Student: The target is a KaiC-like domain-containing protein.

Target sequence: MSVSSNIVDKLSELPPASSLALYVDVNTYFDALRAIVDIFATKDDLYVFYISSTIPSKNIVGLLEILGVDTSRVFFVDTISHLMANAGEMSDKFLYIESPTMLENVMLKIEYLLRKYNDKKAIVVLDSVNSMAIHNDLKILSEFLHIFVTSLRSWESYMVIISMKEQNSEEMINMLNLVCDDAYDAGGEEK

Starting binder sequence: YRETYREAMAQVEKMERAGKDPPTARKLRDLLEEMYELAPFANSAEVDHFFASFAARVKELNQ

All structures and outcomes here are computed predictions, unverified by experiment.

How do you rate the binder replacements H to W at position 49, S to I at position 53 and A to H at position 56?

Tutor: Neutral for predicted binding, so the starting design remains our reference for comparison. In the binder's third helix, W49 loses a hydrogen bond to target E166, and I53 loses one to the backbone of target V26. W49 reaches target D25, however, and H56 hydrogen-bonds to target N27, so gains may offset losses.

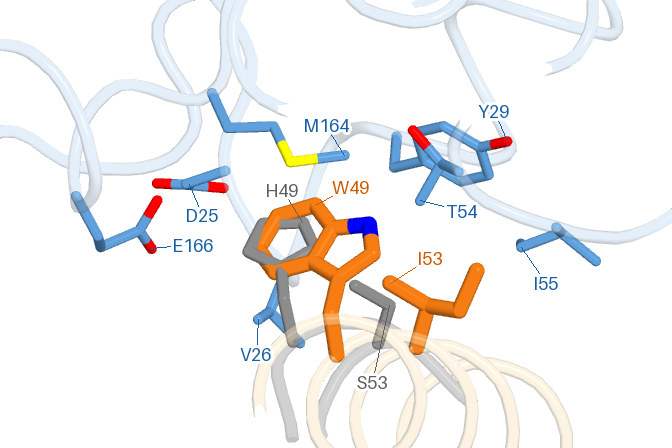
H to W at position 49 and S to I at position 53, with old side chains gray, new ones orange, and target residues including D25, V26 and E166 blue. Throughout, dashed lines are the polar contacts of just the one model drawn; the discussion ignores those that don't recur across predictions.

Student: How do N to W at position 43, H to L at position 49 and S to N at position 53 affect the bound state?

Tutor: It is predicted to be greatly destabilised. In the reference, the binder's loop residue N43 meets target I134, while H49 and S53 hydrogen-bond to the target. The variant cannot be placed reliably, so its contacts are unknown.

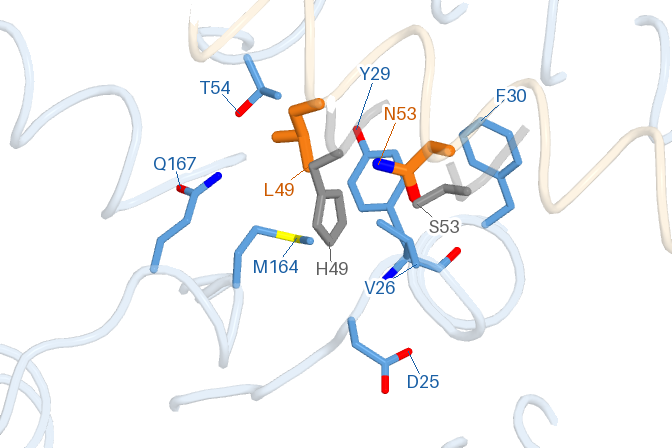
H to L at position 49 and S to N at position 53, near target V26, Y29 and F30.

Student: Are F to I at position 50 and A to G at position 52 likely to make the binder stickier?

Tutor: No, predicted binding is about unchanged. I50 keeps target I55 and trades target F30 for Y29 and T54, while G52 mostly gives up target V26. A smaller hydrophobic side chain seems acceptable at position 50.

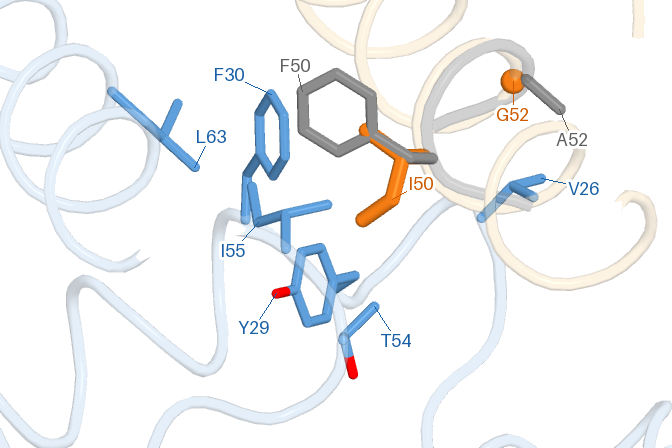
F to I at position 50 and A to G at position 52, near target V26, F30 and I55.

Student: How do you rate S to F at position 53?

Tutor: Very harmful, the predictions say. The binder's serine nestles against target V26, Y29 and F30, hydrogen-bonding to the V26 backbone. No reliable arrangement emerges with phenylalanine, whose rigid ring may not fit there.

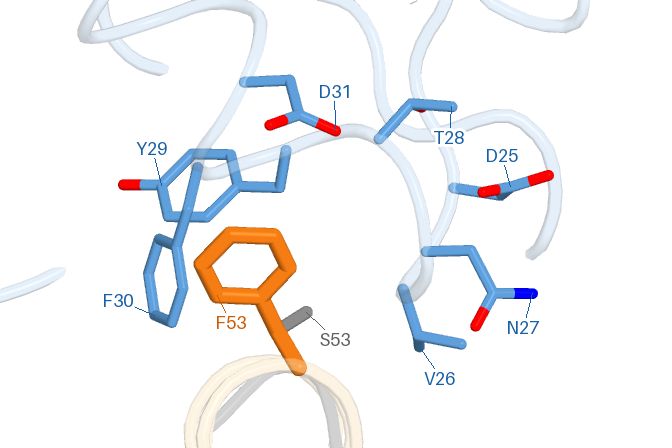
S to F at position 53, overlaid on the reference pose near target V26, Y29 and F30.

Student: What happens to the bound state with L to F at position 28, E to Y at position 46 and F to D at position 54?

Tutor: It is expected to be strongly destabilised. Originally, L28 touches target I66, E46 lies against target T54, S131 and I134, and F54 grazes target F30. The variant has no dependable bound structure, so the cause stays open.

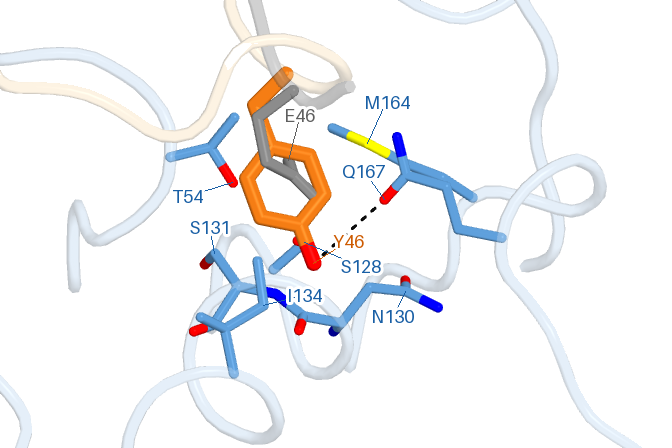
E to Y at position 46, near target T54, S131 and I134.

Student: Is E to D at position 46 likely to make the binder stickier?

Tutor: Yes, it is predicted to be stickier, and this becomes the reference. D46, in the third helix, keeps target T54, leaves target I134 and gains a hydrogen bond to target S131. The shorter side chain probably positions the same carboxylate better for that bond.

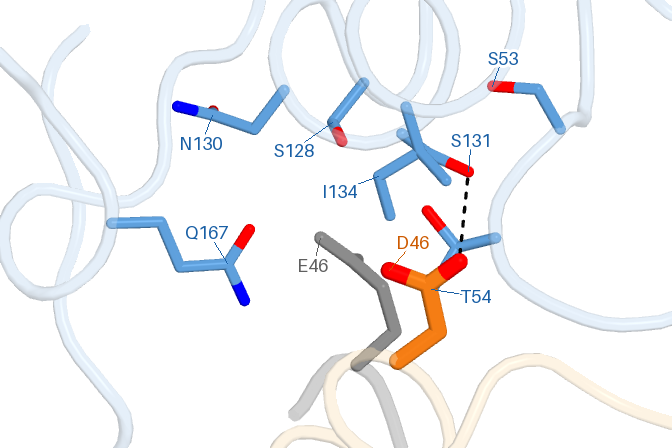
E to D at position 46, near target T54, S131 and I134.

Student: How do you rate K to W at position 27?

Tutor: Very harmful to predicted binding. K27, in the binder's second helix, rests against target I66. A bulky indole may fit less readily than flexible lysine, but there is no trustworthy placement to confirm that.

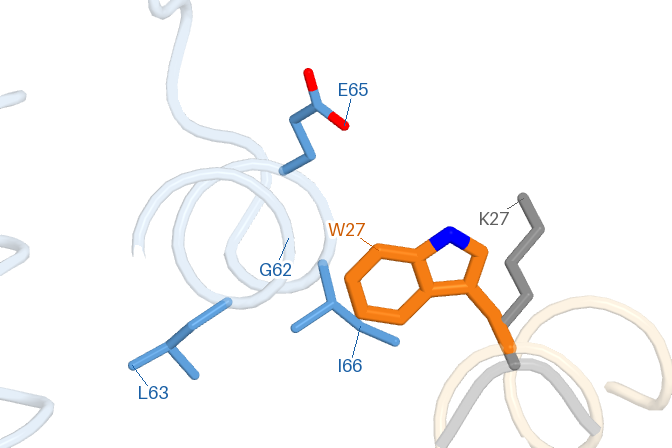
K to W at position 27, near target E65 and I66.

Student: How do S to Y at position 53 and F to V at position 54 affect the bound state?

Tutor: The modelled complex is greatly destabilised. Y53 keeps target F30 but meets target L63 and L67 instead of V26 and Y29, suggesting that the binder shifts to accommodate the ring. V54 retains little of phenylalanine's contact with target L63.

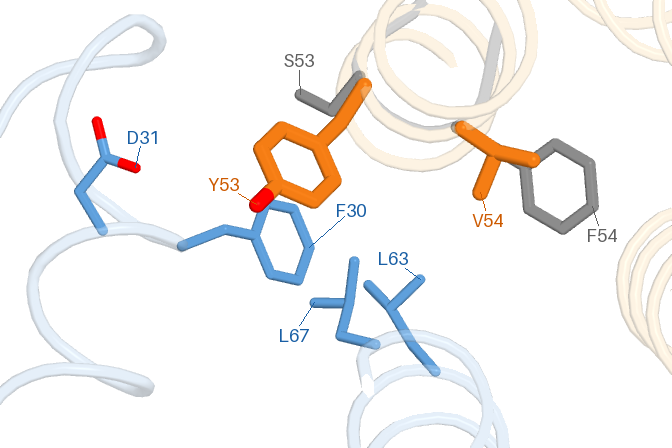
S to Y at position 53 and F to V at position 54, with the old binder overlaid on the new pose near target F30, L63 and L67.

Student: Would F to Y at position 41 and S to N at position 53 make the binder stickier?

Tutor: No, it is predicted to be far less sticky. Y41, in the second helix, still meets target M84, and N53 hydrogen-bonds to the backbone at target V26 and F30. These contacts do not explain the drop.

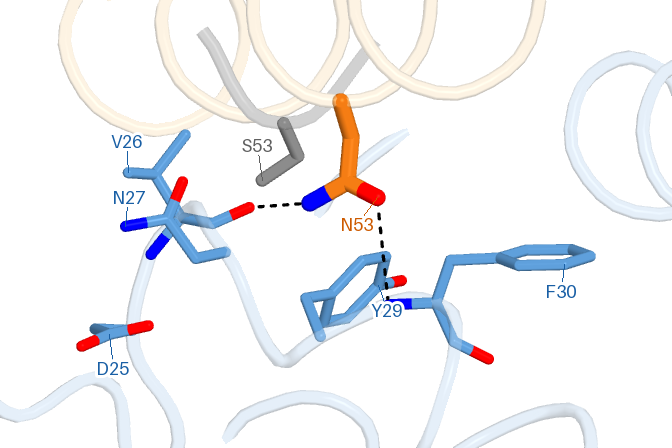
S to N at position 53, near target V26, Y29 and F30.

Student: How do you rate D to H at position 46, H to S at position 49 and F to W at position 50?

Tutor: Very harmful, by prediction. H46 exchanges the hydrogen bond to target S131 for one to Q167, and W50 loses target L63. The small S49 largely vacates the target patch of V26, Y29 and M164. Any of these could contribute.

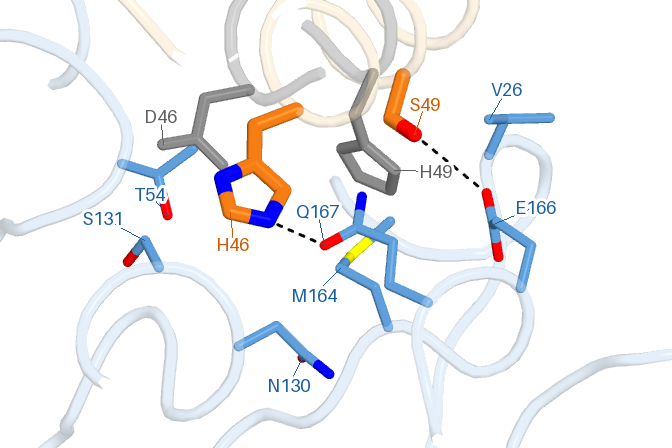
D to H at position 46 and H to S at position 49, near target S131, M164 and Q167.

Student: What do F to Y at position 41 and S to Y at position 53 do to the bound state?

Tutor: They are predicted to destabilise it severely. Y41 keeps target M84, but Y53 again leaves target V26 and Y29 and reaches L63, while binder H49 loses target Y29. This adds to the suspicion that position 53 cannot house an aromatic ring.

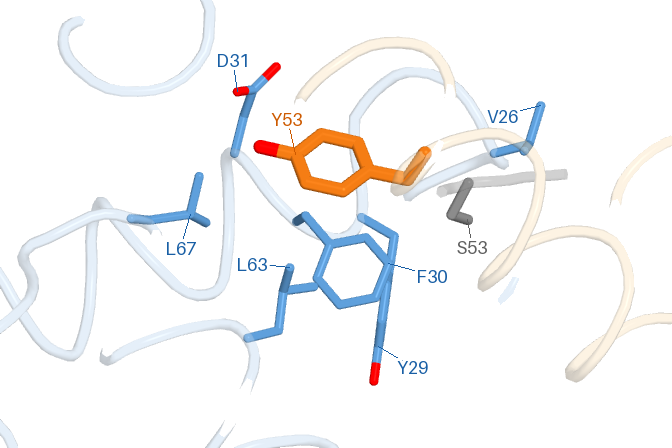
S to Y at position 53, near target Y29, F30 and L63.

Student: Are T to L at position 24 and R to Y at position 57 likely to make the binder stickier?

Tutor: Yes, much stickier in the predictions, and both enter the reference. L24, in the second helix, only grazes target I66, as threonine does. Y57, in the third, keeps arginine's target partners, F30 and L67, a hydrophobic pair that plausibly prefers a ring to a charged group. Binder H49 also regains its hydrogen bond to target E166. Neither replacement is tested alone, so neither can claim the gain.

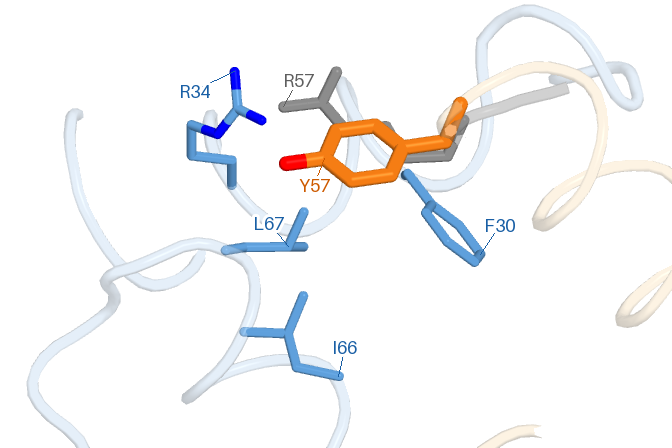
R to Y at position 57, near target F30 and L67.

Student: How do you rate A to L at position 56?

Tutor: Neutral for computed binding. Leucine settles against target V26 and N27, which alanine hardly reaches, but binder S53 loses target Y29 while gaining a hydrogen bond to the target's V26 backbone. The reference stays.

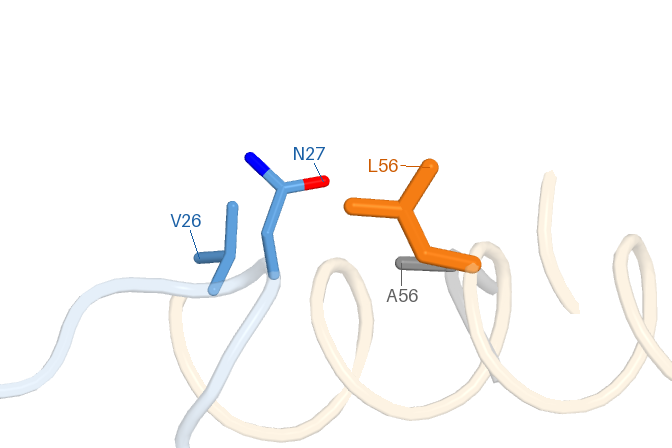
A to L at position 56, near target V26 and N27.

Student: How do L to I at position 28, M to V at position 35 and A to L at position 56 affect the bound state?

Tutor: It is predicted to be stabilised, and all three join the reference. I28 keeps target I66, V35 keeps target I55 and N59, and L56 covers target V26 and N27. Binder L24, L31 and L38 gain contacts with target I66, G62 and P56, respectively. Since L56 alone is neutral, the two beta-branched residues may seat the second helix better, perhaps with its help.

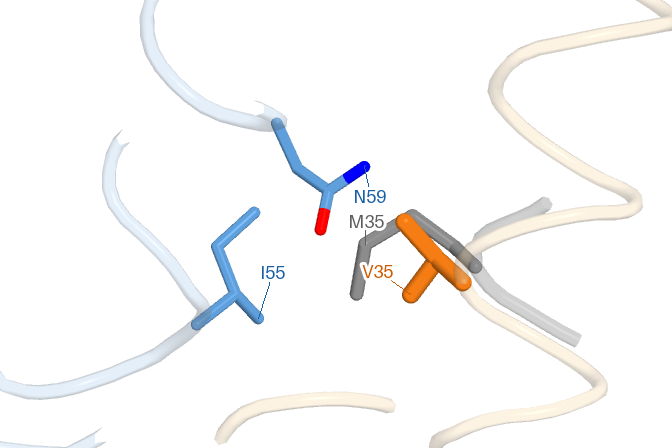
M to V at position 35, near target I55 and N59.

Student: Is S to P at position 53 likely to make the binder stickier?

Tutor: No, it is expected to be less sticky. Proline touches target V26 and Y29 as well as serine's current partner, F30. However, it lacks the backbone hydrogen that helices use for bonding, so strain may outweigh the added contact.

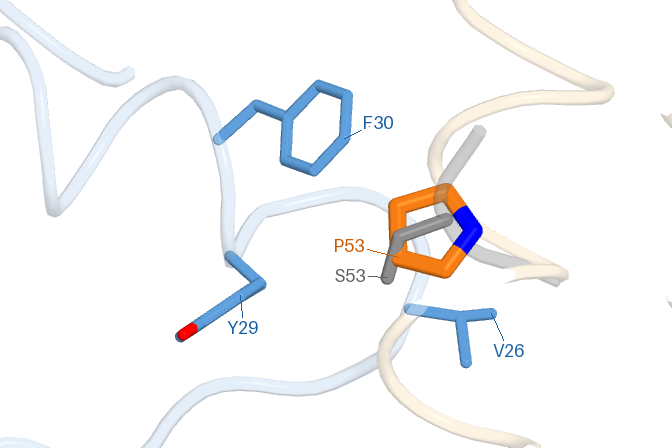
S to P at position 53, near target V26, Y29 and F30.

Student: How do you rate E to K at position 34 and D to R at position 46?

Tutor: Very harmful to modelled binding. K34, in the second helix, loses the hydrogen bond to target N59, and R46 loses the one to target S131. Arginine forms a salt bridge with target D127 and a hydrogen bond to target Y29, but these apparently cannot compensate for the two charge reversals.

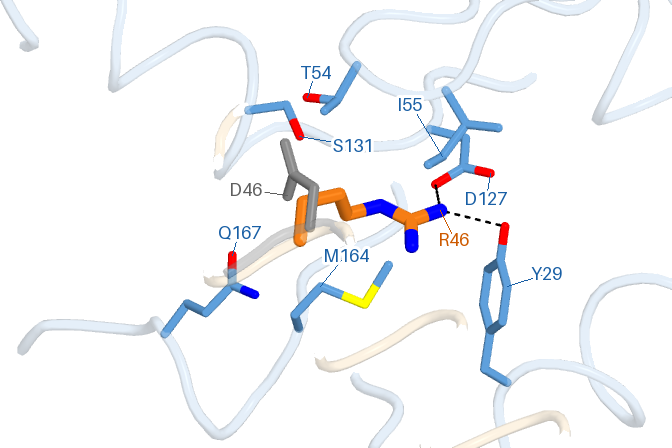
D to R at position 46, near target Y29, D127 and S131.

Student: How would you characterise the impact of Y to F at position 57 on the bound state?

Tutor: Its predicted stability is essentially unaltered, so the reference keeps tyrosine. F57 retains target F30 and L67 and adds I66, suggesting that the hydroxyl is dispensable.

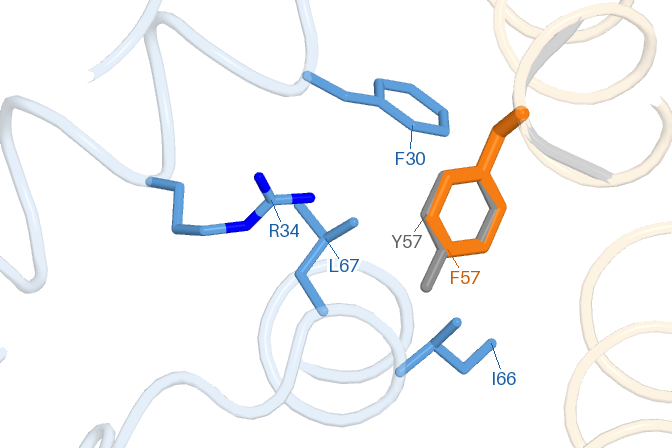
Y to F at position 57, near target F30, I66 and L67.

Student: Would I to L at position 28, D to L at position 46 and L to S at position 56 make the binder stickier?

Tutor: No, it is predicted to be less sticky. L28 still meets target I66. L46 touches target S131 and I134, but loses the S131 hydrogen bond and the contact with target T54. S56 hydrogen-bonds to target N27 while giving up V26. The individual effects cannot be separated.

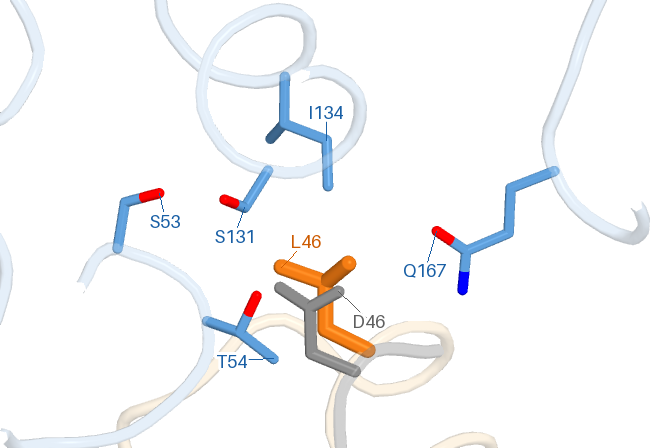
D to L at position 46, near target T54, S131 and I134.

Student: Which design ranks best overall?

Tutor: The current reference, carrying L24, I28, V35, D46, L56 and Y57, is predicted to bind far better than the start.

Its sequence: YRETYREAMAQVEKMERAGKDPPLARKIRDLLEEVYELAPFANSADVDHFFASFALYVKELNQ

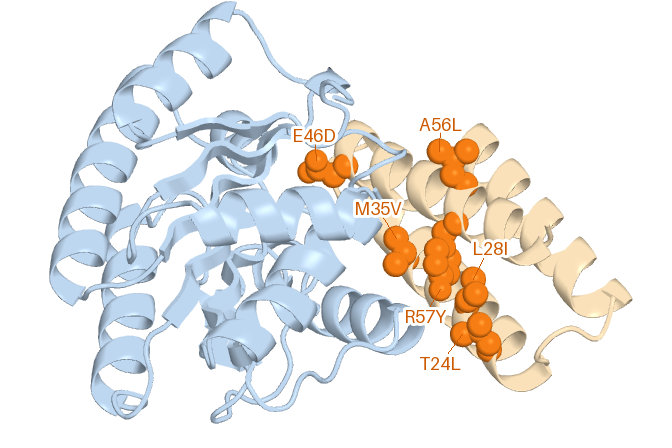
The whole final complex, with the target pale blue, the binder pale orange and side chains that differ from the start as orange spheres.

Student: What does this target want from a binder?

Tutor: The predictions favor two largely hydrophobic helical faces with well-placed polar groups. On the binder's second helix, L24, K27, I28 and L31 gather around target I66, V35 meets target I55, L38 meets target P56 and F41 meets target M84. E34 supplies a hydrogen bond to target N59.

On the third helix, they favor a short acid at position 46 for target S131, the only gain traced to a single replacement. Position 49 seems to need a sizeable side chain against target V26, Y29 and M164, and positions 50 and 54 hydrophobic ones around target I55, L63 and F30. Serine suits position 53, and either tyrosine or phenylalanine suits position 57, against target F30 and L67.

The predictions argue against tryptophan at binder position 27 and against proline or aromatic rings at 53. With less certainty, because those replacements come in groups, they also disfavor asparagine at 53, shrinking H49 or F54, and giving up the acids at 34 and 46.